# Designing a minibinder for FliW, mutation by mutation

The target, flagellar assembly factor FliW: MNIITTRFGLIQAPESEIYRIPEGLLGFRSYTQFLHLPDPVVSGLSWLQSATAPDLAFGLVAPPLAVGDYRIELRPGDRAALELSDERAAMIYVVLNRGGAGGLTVNLQGPLVFNPARRLGRQLVLTSSRYPVRYPLETGASQPATPTLLPGLTPLRATA

The starting minibinder, 63 residues long: MSERERRIEYFYDLIKYLYKESGSSEEAYKEFLRIFPNLSEEDKDIVKFLLIIIQLDYPSYNQ

Predicted structure:
Amino acid sequence: MNIITTRFGLIQAPESEIYRIPEGLLGFRSYTQFLHLPDPVVSGLSWLQSATAPDLAFGLVAPPLAVGDYRIELRPGDRAALELSDERAAMIYVVLNRGGAGGLTVNLQGPLVFNPARRLGRQLVLTSSRYPVRYPLETGASQPATPTLLPGLTPLRATA
Amino acid sequence: MSERERRIEYFYDLIKYLYKESGSSEEAYKEFLRIFPNLSEEDKDIVKFLLIIIQLDYPSYNQ
Repeated sequence: MNIITTRFGLIQAPESEIYRIPEGLLGFRSYTQFLHLPDPVVSGLSWLQSATAPDLAFGLVAPPLAVGDYRIELRPGDRAALELSDERAAMIYVVLNRGGAGGLTVNLQGPLVFNPARRLGRQLVLTSSRYPVRYPLETGASQPATPTLLPGLTPLRATA
Repeated sequence: MSERERRIEYFYDLIKYLYKESGSSEEAYKEFLRIFPNLSEEDKDIVKFLLIIIQLDYPSYNQ
């Protein structure tokens, strides 16, 4: 299928590559179909491009190494919605946003979790955690690397 | 303003111009490296970070 985008031009992708996020994202709940596009320049950056709105995309990164024990719990309802048979197959990303003073932030409280085998996604809200919504990334720092998942909570695999 | 901050502002203006000219972050970065073939790894990381900022500034409903 042909997907028109303002940032990436015309993208030709099979329908099987479209992610479904049935509940959408916070503030964007009616947008349920997305392409996941690795950034060709910045390692660890990707874009979640709406398949239906050309100008709607979200910057995604693996959780920053500065939070070396970033842990998320995938509840039974989340596992069911993602059709995950093995939680280690899940991919975790956090959403980039502009920060103050021309910097960047990531939303550690609202991660996106994907099941790549089923092409399903879900945004969690970690209301019981202490993770901030606007966690700064430093200007000129290395790209976010593979997140560290601690085995004592919910073992989720992140992709770099 | 420090010298590092002035350099970052210059890099931002140039990479933003190259991005708007080509419409492609990949082409803008390649052209930036042609202009500055001997950038340090720190400066390459700075330019990559600036490209993220520029791409977030396109019409988007991100926070």

In the starting model, the binder's third helix lay across a hydrophobic patch formed by the target's Val41, Val42, Leu45, Trp47, Leu96 and Leu104, with the target's Arg7 and Arg98 nearby. The second helix and the C-terminal tail added contacts at the edges.

All structures and binding outcomes here were computed, and none was measured. Each round was compared with the parent sequence, the best design up to that point.

## Round 1: F49Y

With F49Y, computed binding went down. The binder's Phe49, in helix 3, had rested against the target's Leu104 and Thr139. The tyrosine variant could not be placed reliably, so the effect of its added hydroxyl was unclear.

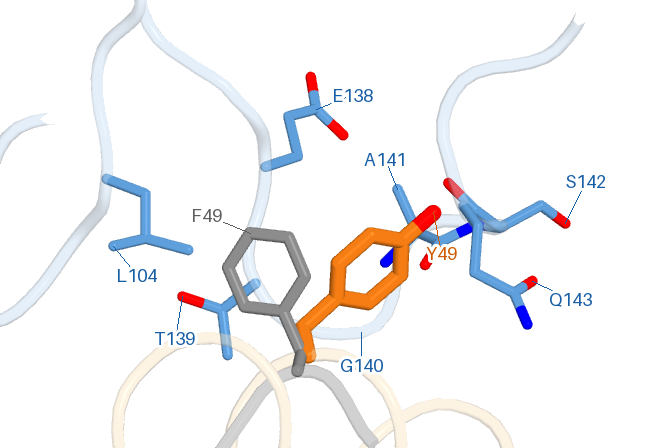
F49Y overlaid on the parent's pose near the target's Leu104 and Thr139, with the old side chain gray, the new one orange and target residues blue. The close-ups each come from a single predicted structure, whose polar contacts are dashed; only those that persist from model to model count as bonds in the text.

## Round 2: Q55L

Q55L made the modelled interaction weaker. Gln55, also in helix 3, had leaned on the target's Trp47 while its backbone hydrogen-bonded to Arg7. Leucine might seem a natural partner for tryptophan, but it gave no dependable binding geometry.

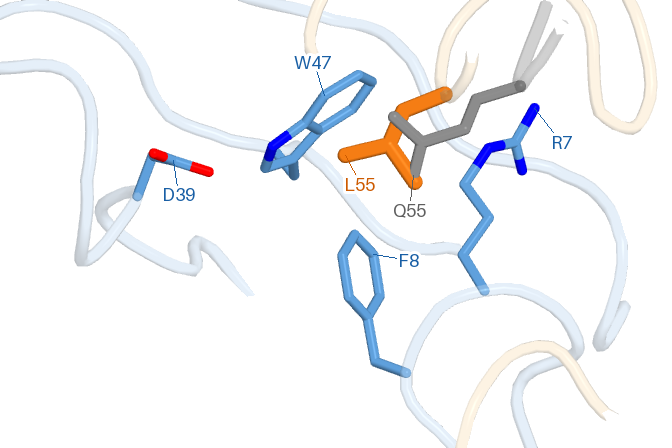
Q55L with the target's Arg7, Phe8, Asp39 and Trp47.

## Round 3: Q55I

The Q55I variant was predicted to bind more weakly, and its placement was uncertain too. Two hydrophobic replacements faring poorly suggested that this spot beside the target's Trp47 suited glutamine's polar tip.

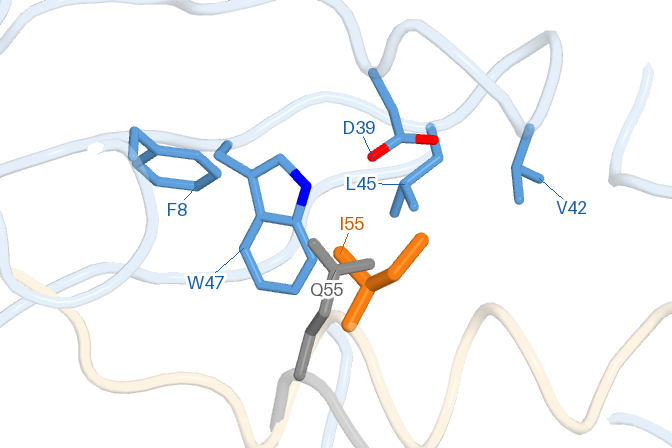
Q55I overlaid on the parent's pose near the target's Asp39, Val42 and Trp47.

## Round 4: E26W, L56E, D57H, N62D

Together, E26W, L56E, D57H and N62D were expected to reduce affinity. In the parent, Glu26 had touched the target's Pro40, Leu56 had covered Trp47 and Leu96, and Asp57 had formed a salt bridge with Arg98. Asn62 had been peripheral. Charging a hydrophobic contact and removing an ion pair were plausible costs, but no trustworthy complex emerged and no mutation could be singled out.

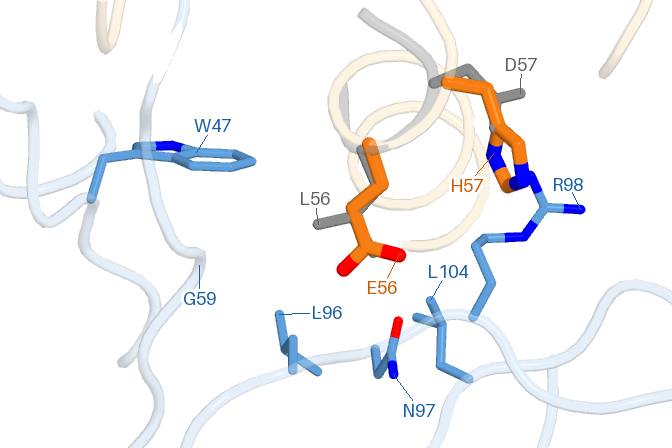
L56E and D57H overlaid on the parent's pose near the target's Trp47, Leu96 and Arg98.

## Round 5: Y58Q

Y58Q left computed binding about the same. In the tail, Tyr58's backbone hydrogen bond to the target's Arg7 gave way to a side-on contact from glutamine. The binder shifted, and its Tyr19 found Arg7's backbone, perhaps compensating. The parent was retained.

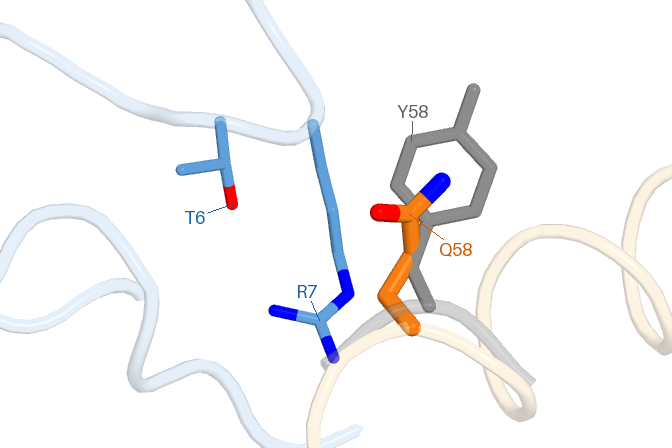
Y58Q with the target's Thr6 and Arg7.

## Round 6: R4K, L14I, D45S, F49Y

With R4K, L14I, D45S and F49Y, the binder was predicted to bind much more tightly, and all four were carried forward. Tyr49 kept phenylalanine's contact with the target's Leu104, hydrogen-bonded to that residue's backbone, and lay against Leu137 and Glu138. As the binder moved, its Leu51 met the target's Val41, while its Leu56 left Leu96.

Lys4, Ile14 and Ser45 made no lasting target contacts. Tyrosine offered the most visible explanation, yet it had lowered computed binding alone, so the gain belonged to the combination.

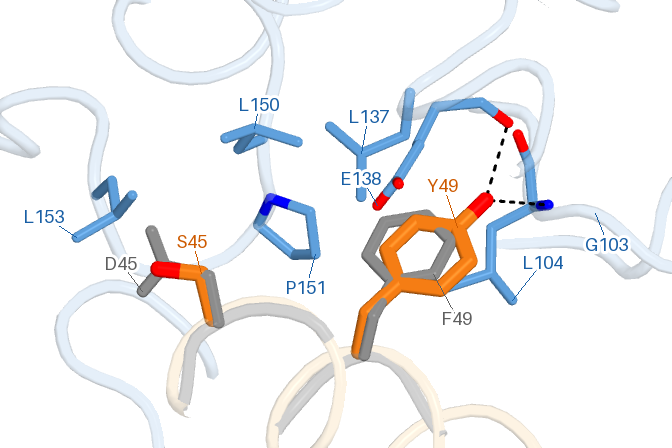
F49Y and D45S near the target's Leu104, Leu137 and Glu138, with the old binder overlaid on the new pose.

## Round 7: S60P

S60P sent computed binding sharply up and joined the parent sequence. Ser60 had only grazed the target's Thr6, whereas proline sat against Arg7. The binder repositioned, and its Tyr61 gained contacts with the target's Phe8 and Gly9. Proline restricts backbone rotation, so it may have held the tail in a shape suited to this loop.

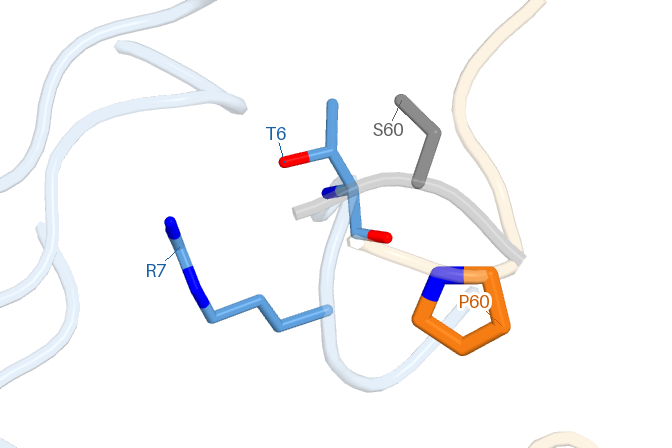
S60P beside the target's Thr6 and Arg7, with the old binder overlaid on the new pose.

## Round 8: I53K

I53K made little difference to predicted affinity and was not kept. Like isoleucine, lysine touched the target's Leu104 from helix 3, probably through its hydrocarbon stem. The binder shifted and lost a hydrogen bond from Tyr49 to the target's Leu137 backbone, at no evident net cost.

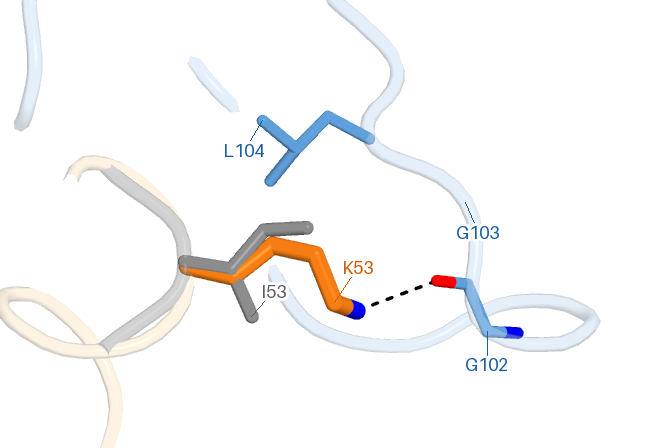
I53K beside the target's Gly102, Gly103 and Leu104, with the old binder overlaid on the new pose.

## Round 9: L51E

The modelled interaction became much weaker with L51E. Leu51, in helix 3, had pressed against the target's Val41, and the variant had no reliable docked arrangement. A carboxylate was probably costly to bury against a valine that could offer it no polar partner.

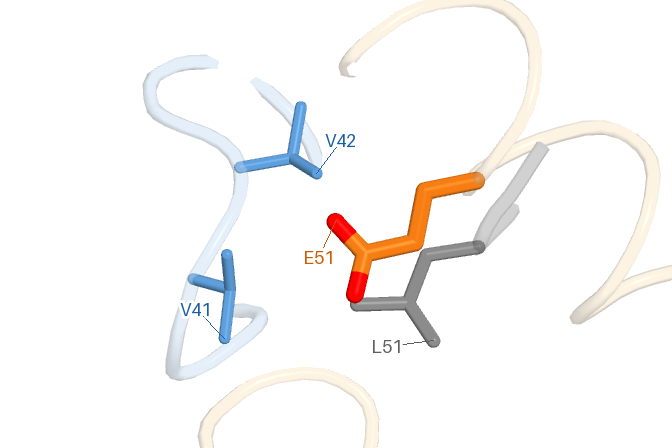
L51E with the target's Val41 and Val42.

## Round 10: Y29P

Y29P was expected to reduce affinity greatly. Proline still reached the target's Val41, as tyrosine had, but the binder moved: Leu51 came off Val41, and Tyr49 no longer rested on Leu137 and Glu138. Lacking a backbone NH, proline may have distorted helix 2 and displaced its neighbor.

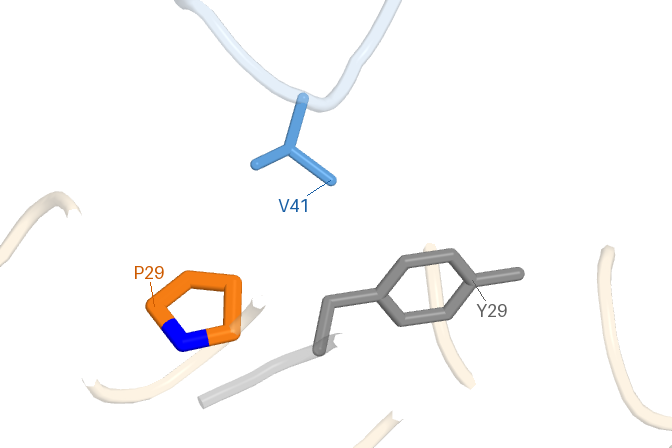
Y29P with the target's Val41.

## Round 11: P60I

Computed binding fell with P60I. The tail exchanged proline's contact with the target's Arg7 for a hydrogen bond between backbones at Thr6. Proline had now outperformed both serine and isoleucine, suggesting that its constrained shape mattered more than an added bond.

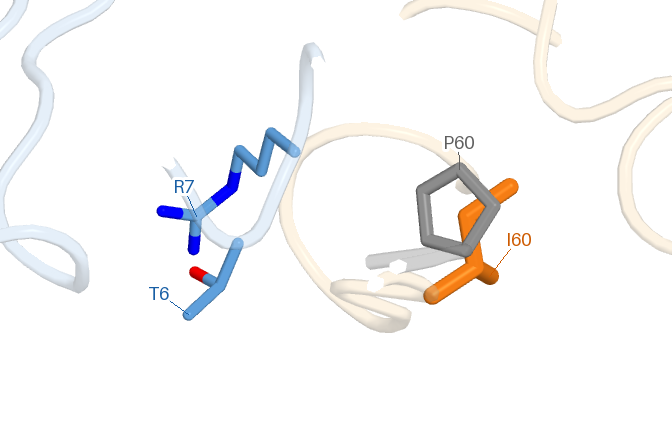
P60I with the target's Thr6 and Arg7.

## Round 12: E21K, E26K, F32L, P60S

A variant carrying E21K, E26K, F32L and P60S was predicted to bind more weakly. Positions 21 and 32 stayed off the interface, Lys26 inherited the contact with the target's Pro40, and Ser60 merely brushed Thr6. Amid a shift that traded several contacts, the binder's Leu51 lost Val41 and its Leu56 lost a backbone hydrogen bond to Arg7. Removing proline was a likely contributor, though the others could have mattered.

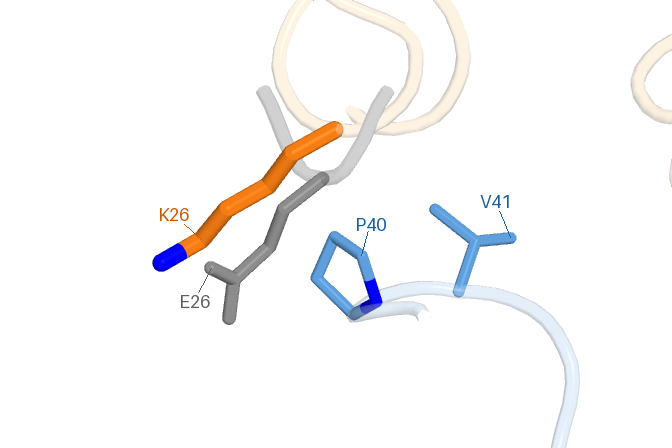
E26K with the target's Pro40 and Val41.

## Round 13: G23W

With G23W, computed binding dropped steeply. Gly23, in the loop between helices 1 and 2, had hardly reached the target's Arg7. Tryptophan found no lasting contact, and the binder shifted. Contacts explained little here; the turn may have needed glycine's backbone freedom.

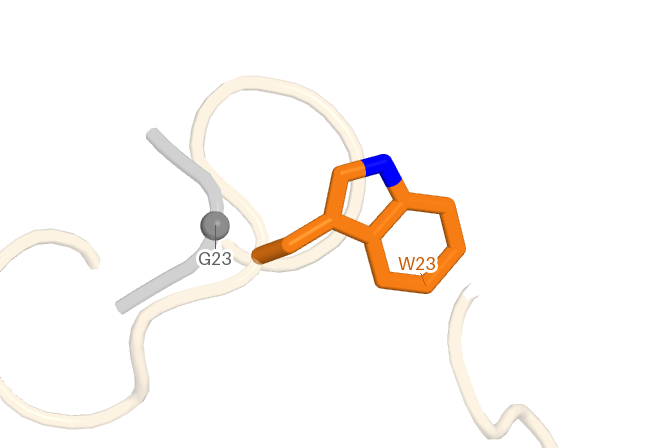
G23W, with no target residue close enough to draw.

## Round 14: S45D

Restoring aspartate with S45D left the modelled interaction essentially unchanged, so the parent kept serine. In helix 3, Ser45 had skimmed the target's Thr139 and Gly140. Aspartate settled against Gly140, while the binder's Lys48 lost Val41. Serine was apparently not needed to sustain the gain of round 6.

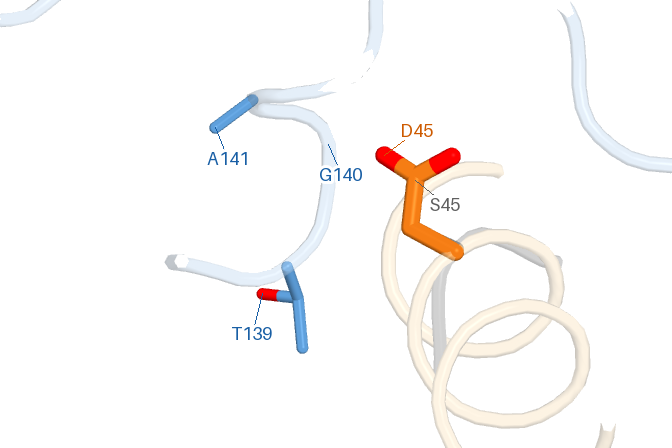
S45D with the target's Thr139, Gly140 and Ala141.

## Round 15: Q55R

Q55R made the modelled interaction far weaker. Arginine preserved glutamine's contacts with the target's Arg7 and Trp47, and added Phe8 and a salt bridge to Asp39, but the binder shifted. Those extra contacts did not explain the loss. Given the leucine and isoleucine results, this position seemed to suit glutamine's particular size and uncharged polarity.

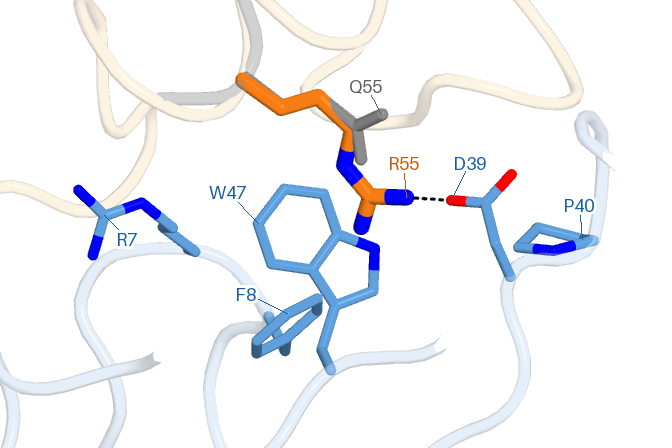
Q55R near the target's Arg7, Phe8, Asp39 and Trp47, with the old binder overlaid on the new pose.

## Round 16: K4Y, K48D, I52A, D57S

Combining K4Y, K48D, I52A and D57S was expected to reduce affinity severely. Lys4 had been clear of the target, but Lys48 had lain along its Val41 and Val42, Ile52 had nestled among Val42, Leu45 and Leu104, and Asp57 had paired with Arg98. The variant could not be docked with any certainty. Shortening these three side chains probably stripped helix 3 of support, though their shares were unknown.

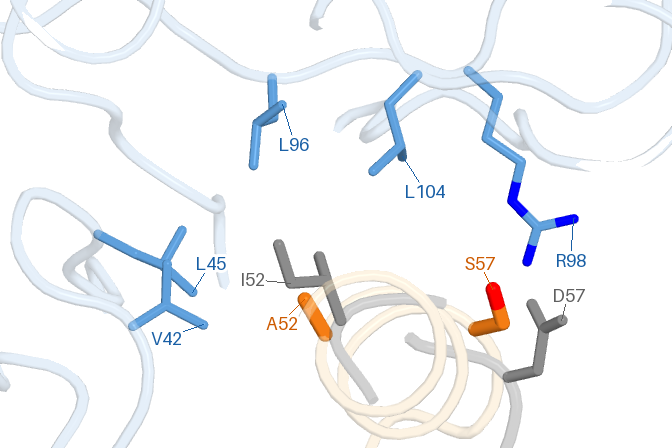
I52A and D57S overlaid on the parent's pose near the target's Val42, Leu45, Arg98 and Leu104.

## Round 17: E27K

Computed binding went up with E27K, which entered the parent sequence. Neither glutamate nor lysine at this helix 2 position held a contact with the target, so the interface offered no explanation. A change in the binder's overall charge or helix stability was possible.

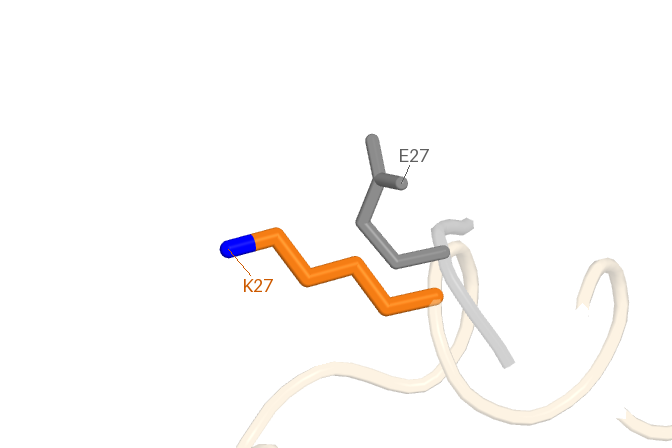
E27K, with no target residue close enough to draw.

## Round 18: Y61L

The Y61L variant was predicted to bind much more weakly. Tyr61 had stretched along the target's loop from Thr6 to Gly9, with a hydrogen bond between its backbone and Thr6's. Leucine held none of this, and a new contact between the binder's Asp57 and the target's Arg98 did not compensate. The broad aromatic side chain had probably anchored the tail.

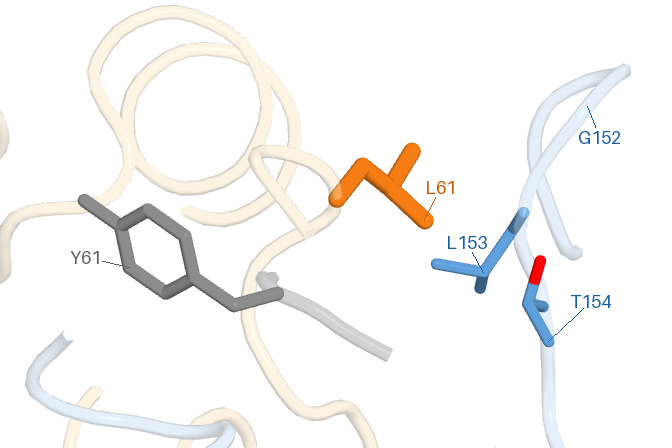
Y61L near the target's Gly152, Leu153 and Thr154, with the old binder overlaid on the new pose.

## What FliW wants from a binder

The best design came from round 17: MSEKERRIEYFYDIIKYLYKESGSSEKAYKEFLRIFPNLSEEDKSIVKYLLIIIQLDYPPYNQ

It carried R4K, L14I, E27K, D45S, F49Y and S60P. It was predicted to bind far more tightly than the starting design, with a confidently modelled interface.

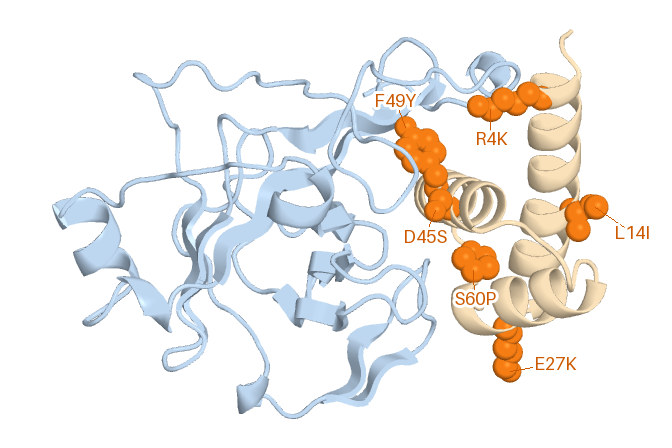
The final complex, with the target pale blue, the binder pale orange and side chains that differ from the start as orange spheres.

The predictions favored a hydrophobic face on helix 3: Leu51 against the target's Val41, Ile52 among Val42, Leu45 and Leu104, and Leu56 over Trp47 and Leu96. Around it, they favored glutamine at binder position 55 and, alongside the other round 6 mutations, tyrosine at 49, which hydrogen-bonded to the target's Leu104 and Leu137 backbones. The binder's Lys48 lay along the target's valines and its Asp57 paired with Arg98, though neither these two nor Ile52 and Leu56 were mutated alone.

In the tail, the models preferred a rigid Pro60 and an aromatic Tyr61 against the target's Thr6 to Gly9 loop. Away from the interface, they preferred lysine to glutamate at 27. Binder positions 45, 53 and 58 tolerated the substitutions tried.

The predictions argued against an acidic residue at 51, hydrophobic or positive replacements for Gln55, proline at 29 in helix 2, bulk in place of Gly23, and giving up the rings at 60 and 61.